Scientist: A phenylalanine sits among charged side chains at this site on the L-rhamnose operon regulatory protein from Enterobacteriaceae.

The target sequence is: MTVLHSVDFFPSGKAPVAIEPRLPQAAFPEHHHDFHEIVIVEHGTGIHVFNGQPYTISGGTVCFVRDHDRHLYEHTDNLCLTNVLWRSPDAFQFLAGLDQLLPQEQDGYYPSHWRVNQSVLQQVRQLVGLMERAGDGMDAPAVANREILFMQLLVLLRRSSLNGRRDQ

The starting minibinder is: MQEALNALRADPQVRALAEDFVDNGGPTDIAYLARLWHPFKKDFPQYTRTEFNELFLRVVKEIEAAR

A model of the two together, with the target as the first chain:
């Protein structure tokens, strides 16, 4: 089983968030990683096997991958997604309470996948764009700005999961 | 953009990854493009990670067309 390491993805080794586009994502064998990942499907289709459970994914699918989850992609058809990688809650200088904005395991069930509509997906794309252009300055305002953008993303995605049943 | 694209065309590690991408429909080492990004960003800080991916895909398309 392949392990992906944070040293390969985080530019300074200390930045708490990194953006990794997969445009496209090819089929890839089962792996896990020592960081957290938010998978945001832009378009295309595929099968995301997550801890042994298959999920059909397409544009608007969002998945929160924990640092111990195992997953793979197969049967991809022009699958394009963006990964928002983050290290751990203690990597953040200004943010606290992130666990309250993450999906929580309840009664052995982890609600890892849901879908957002096109309006929410467009807002996500705008936030990711801002995150990519925020630079890598290490002064307090620059660090705070990048962390605020990540928090905005979490709030947007959390609100979409609470409303998702209605939109079906 | 032309200067950055020419730098990617000339880099043997970029070329090897692009050839692998053409042969397999995607990278066989998922971290490899991330490793190429960090030195690229030092030389061309005006580009985002997504723009780097777009430039890389141009090299992929050039290799594909030459086959």

How do they meet?

Colleague: Every structure and outcome here is computed, and none is measured. That phenylalanine is the target's Phe9. The binder's third helix lies against it and nearby Asp8, Arg22 and Phe28, while the fourth helix reaches target Glu20, Pro21, Glu132 and Arg133.

Scientist: What does the binder mutation E51V do?

Colleague: Predicted binding is reduced. Glu51, in helix 4, forms a salt bridge with target Arg133, which valine cannot supply. The variant has no reliable placement, and the starting design stays.

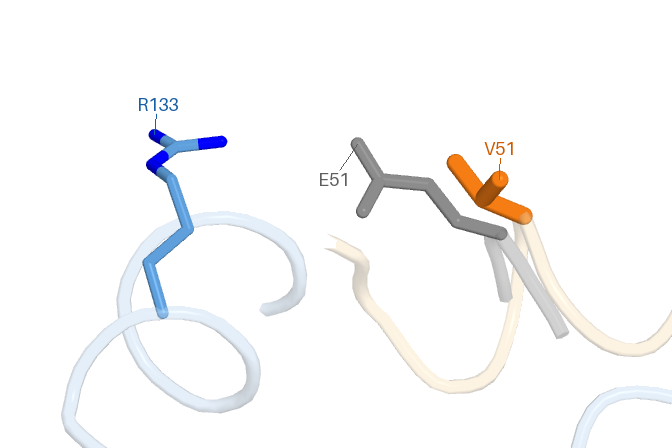
E51V beside target Arg133, with the old side chain gray, the new one orange and target residues blue. Only one of the repeated predictions is pictured each time, with dashes for its possible hydrogen bonds; the discussion ignores those that don't recur across predictions.

Scientist: What about P27D+I30Y+P39A+N53E?

Colleague: Predicted affinity is higher, making this the running best. In helix 3, Ile30 touched target Leu4, Arg22 and Phe28; Tyr30 gives up Leu4 but hydrogen-bonds to Gln25. In helix 4, Glu53 settles against target Pro21 and Leu23, which Asn53 only grazed. Binder Leu57 gains target Leu23, while Ala31 loses Phe9. Positions 27 and 39 make no lasting contact, and no mutation earns individual credit.

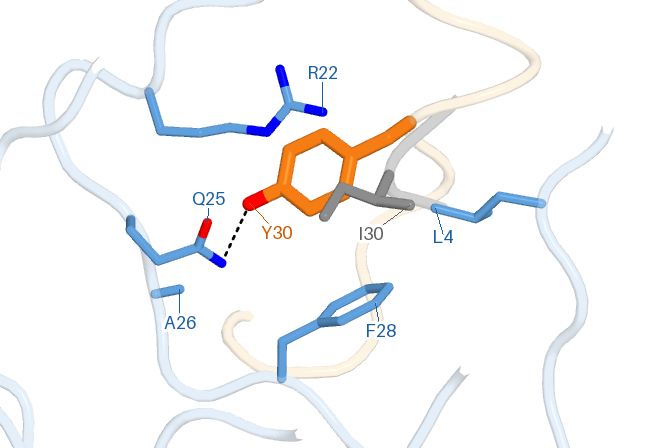
I30Y with target Leu4, Arg22, Gln25 and Phe28.

Scientist: And W37F on that background?

Colleague: Predicted binding is essentially unchanged. Neither aromatic ring at this helix 3 position steadily engages the target, and Trp37 stays.

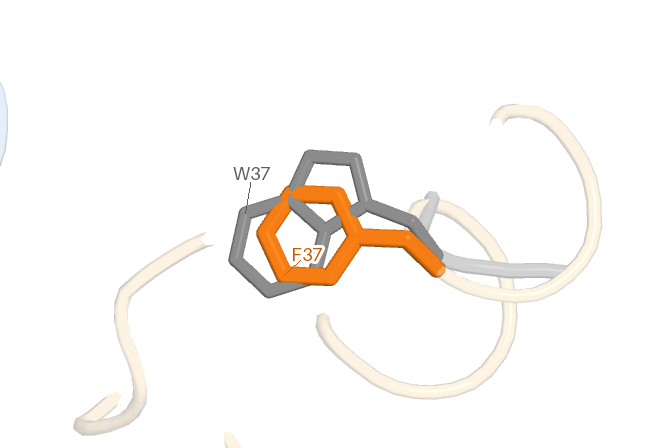
W37F, with no target residue near enough to draw.

Scientist: How does T48H fare?

Colleague: It brings a large predicted loss. Thr48, in the loop before helix 4, rests against target Glu132 and Arg133. The histidine variant cannot be placed with confidence, perhaps because its ring crowds that spot.

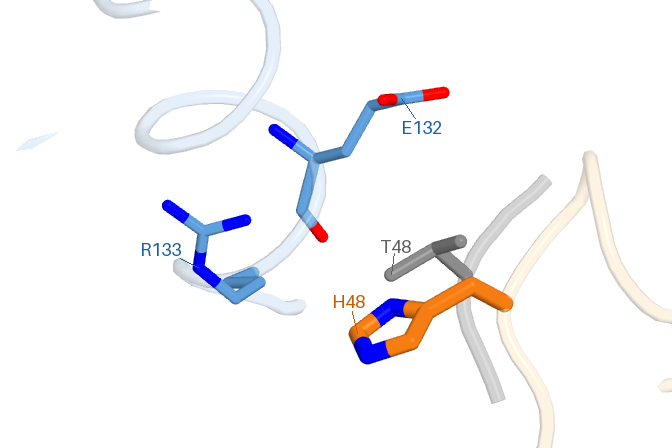
T48H with target Glu132 and Arg133.

Scientist: What comes of A34D+R35N+K41L+E54D?

Colleague: Predicted affinity is much lower, with no dependable bound arrangement. Ala34 lay against target Phe9, Arg35 and Lys41 formed salt bridges with target Asp8 and Asp136, and Glu54 skimmed Leu23. Removing positive charges while adding a negative one probably suits this acidic patch poorly, though the effects cannot be separated.

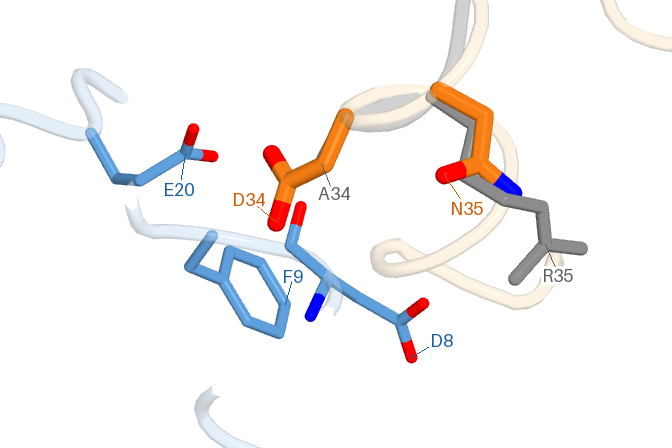
A34D+R35N laid onto the earlier design's pose, with target Asp8, Phe9 and Glu20.

Scientist: And the round with E53R?

Colleague: Predicted binding is sharply reduced. Glu53 fitted against target Pro21 and Leu23, whereas the variant has no convincing position. Arginine may be too long, or repelled by target Arg22.

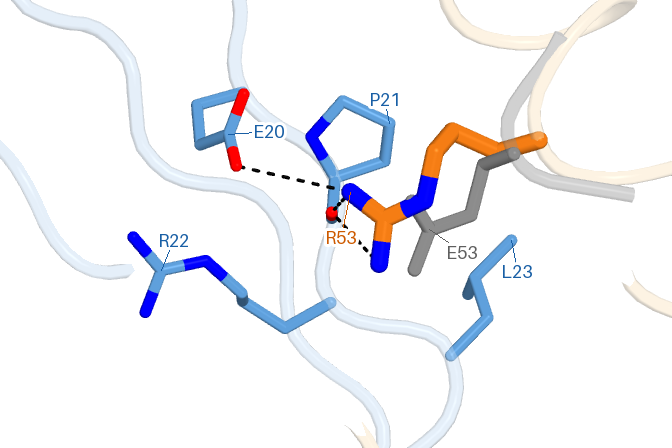
E53R with target Glu20, Pro21, Arg22 and Leu23.

Scientist: What happens with Y30L?

Colleague: It is inferior by the score, and its placement is uncertain. Leucine lacks both the flat ring that met target Arg22 and Phe28 and a hydroxyl for Gln25; either could matter.

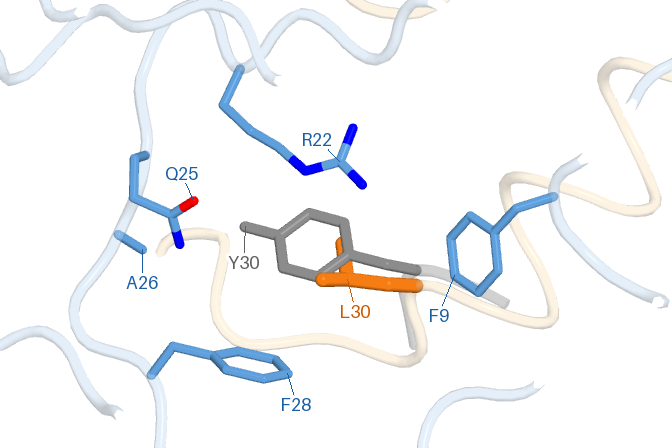
Y30L with target Phe9, Arg22, Gln25 and Phe28.

Scientist: How about T28D+Y30H+A31L+H38Q?

Colleague: The predicted loss is large, leaving no trustworthy complex. Loop residue Thr28 brushed target Phe28, Ala31 sat against Asp8, and His38 touched Pro11 and hydrogen-bonded to Asp8's backbone. Leucine may crowd alanine's space, but with Tyr30 also replaced, the cause is unresolved.

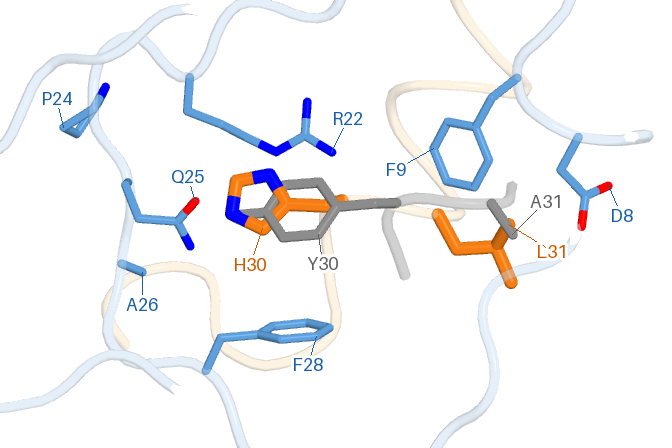
Y30H+A31L with target Asp8, Phe9, Arg22, Gln25 and Phe28.

Scientist: What does A34R give?

Colleague: Far lower predicted affinity. Ala34's methyl group lets helix 3 lie close to target Phe9. A long, charged arginine probably disrupts that fit, and no clear binding mode emerges.

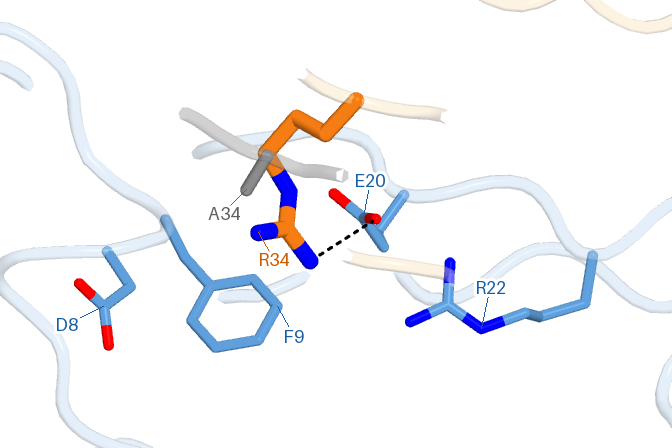
A34R with target Asp8, Phe9, Glu20 and Arg22.

Scientist: And A34I?

Colleague: Predicted binding is again greatly reduced, without a reliable placement. Isoleucine's hydrophobic character should suit target Phe9, so bulk is the likelier problem.

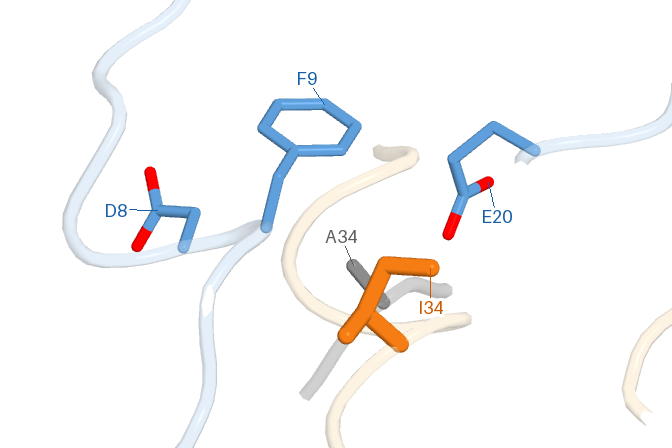
A34I with target Asp8, Phe9 and Glu20.

Scientist: Where does Y30F land?

Colleague: It is inferior to the running best by the score. Phe30 keeps target Arg22 but loses Phe28 and the Gln25 hydrogen bond. Binder Asp27 and Ala31 pick up Phe28 and Phe9, respectively, without making up the difference. Tyrosine's hydroxyl may help position the ring.

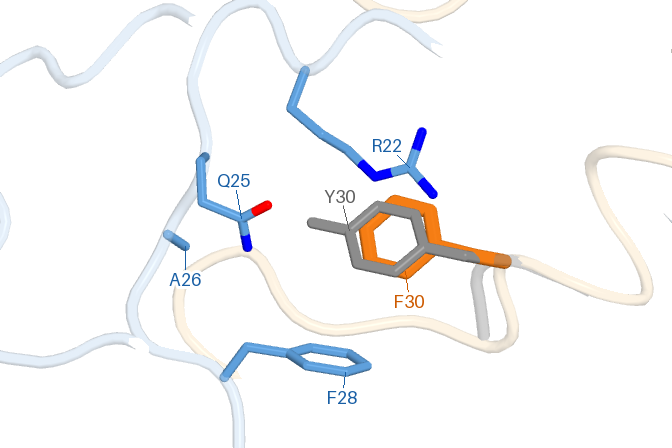
Y30F with target Arg22, Gln25, Ala26 and Phe28.

Scientist: What about Y30R+A34V+Q46N+L57S?

Colleague: Predicted binding is about level, so the running best stays. Arg30 trades target Phe28 and Gln25 for Phe9 and remains against Arg22 despite their like charges. Val34 keeps Phe9, so modest extra bulk is tolerated in this combination. Loop position 46 still grazes target Arg133, Ser57 swaps packing against Leu23 for a hydrogen bond to its backbone, and binder Asp27 gains Phe28. Gains and losses may cancel.

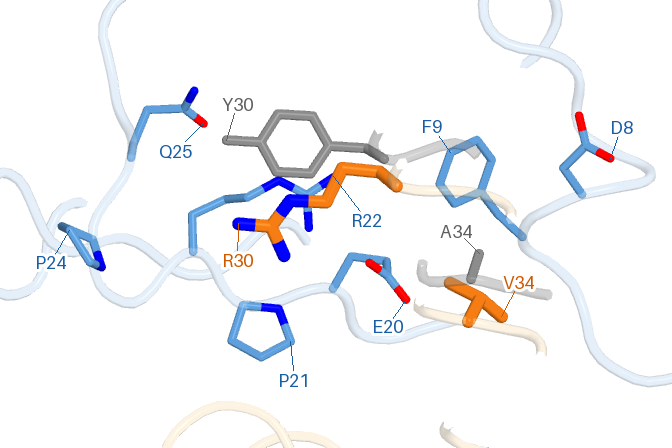
Y30R+A34V with target Asp8, Phe9, Glu20, Arg22 and Gln25.

Scientist: How does E53N compare?

Colleague: Predicted affinity is lower. The restored asparagine holds target Pro21 but not Leu23, while binder Leu57 also loses Leu23 and Tyr30 loses its bond to Gln25. This isolates a contribution from Glu53, which perhaps steadies the binder along this target loop.

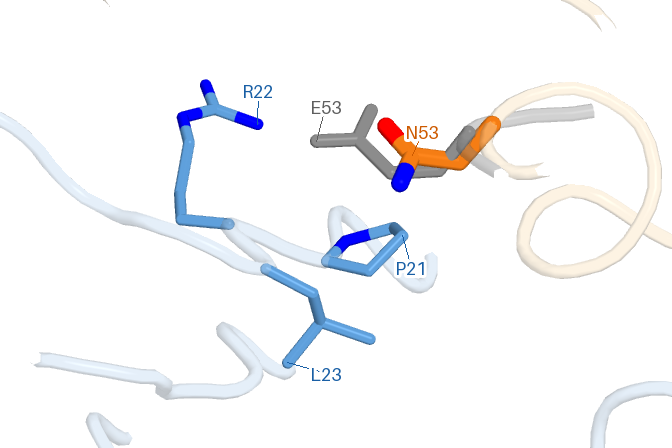
E53N with target Pro21, Arg22 and Leu23.

Scientist: And G26L+Y30T+A34G+R49Q?

Colleague: That round is far inferior by the score, with no well-defined complex. Loop residue Gly26 skirted target Ala27, Phe28 and Pro29. Arg49, in helix 4, paired with target Glu20, touched Pro21 and made a backbone hydrogen bond to Glu132, albeit near positive Arg22. Its charge disappears together with Tyr30's ring and Ala34's methyl, so no single loss can be blamed.

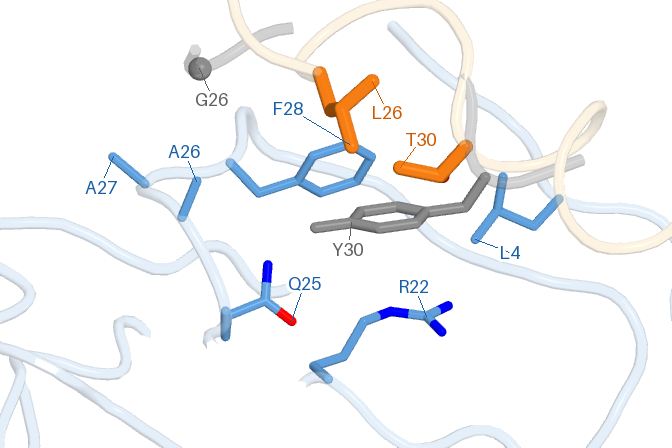
G26L+Y30T laid onto the earlier design's pose, with target Leu4, Arg22, Gln25, Ala27 and Phe28.

Scientist: What is the effect of E53F?

Colleague: A steep predicted loss. Glutamate's fit against target Pro21 and Leu23 gives way to an uncertain arrangement. Although those neighbours are hydrophobic, the position seems to prefer a slim acidic chain, possibly because target Arg22 is close.

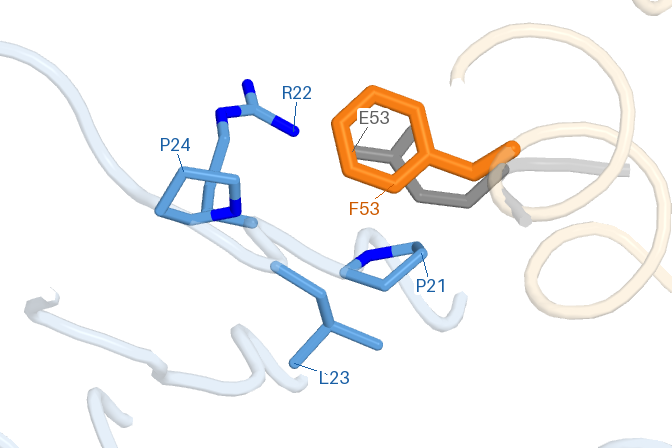
E53F with target Pro21, Arg22, Leu23 and Pro24.

Scientist: What does L57M do?

Colleague: Predicted binding is improved, and Met57 is carried forward. Leu57, in helix 4, rested on target Leu23; methionine only brushes Leu23 and Pro24. Its flexibility may suit the loop, but these light contacts do not explain the gain.

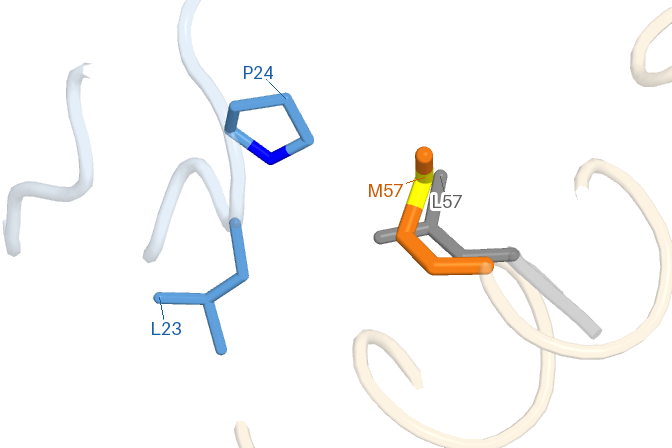
L57M with target Leu23 and Pro24.

Scientist: How about A34K?

Colleague: Predicted affinity is much lower, and the binder's position is unresolved. Like arginine, lysine probably cannot fit where alanine meets target Phe9, even with acidic residues nearby.

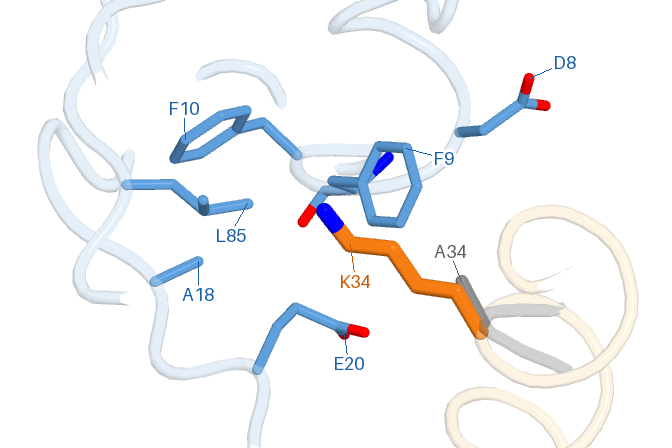
A34K laid onto the earlier design's pose, with target Asp8, Phe9, Phe10 and Glu20.

Scientist: And F21R?

Colleague: It yields a predicted gain and joins the running best. Phe21, in helix 2, had no persistent target contact, whereas arginine, a long hydrogen-bond donor, reaches the backbone of target Pro24. That plausibly explains the gain. Tyr30 meanwhile loses its bond to Gln25, so that bond appears dispensable.

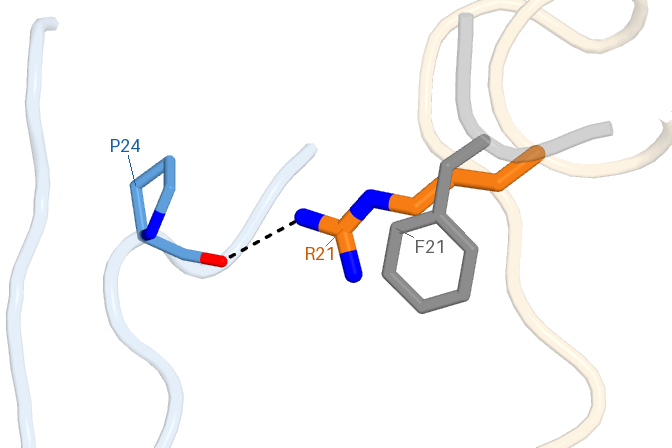
F21R with target Pro24.

Scientist: Which design is best overall?

Colleague: The one carrying F21R+P27D+I30Y+P39A+N53E+L57M. It is far superior to the start by the score, and its interface is confidently predicted.

Its sequence is: MQEALNALRADPQVRALAEDRVDNGGDTDYAYLARLWHAFKKDFPQYTRTEFEELFMRVVKEIEAAR

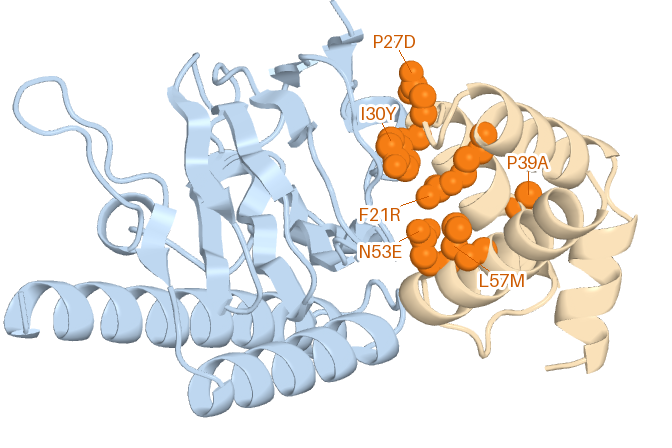
The whole final complex, with the target pale blue, the binder pale orange and side chains that differ from the start as orange spheres.

Scientist: So what does this target want from a binder?

Colleague: On helix 3, the predictions favor small Ala34 against target Phe9, and tyrosine over leucine or phenylalanine at position 30, against Phe9, Arg22 and Phe28. Along the target loop from Pro21 to Pro24, they favor acidic Glu53, flexible Met57 and hydrogen-bonding Arg21. Beside target Glu132 and Arg133, they favor compact Thr48 and negatively charged Glu51.

The modelled interface also keeps salt bridges from Arg35 and Arg49 to target Asp8 and Glu20, and hydrogen bonds from Thr50 to Glu132, though none of those binder residues is varied alone. The predictions argue against isoleucine or long basic side chains at 34, histidine at 48, valine at 51, and arginine, phenylalanine or, less severely, asparagine at 53.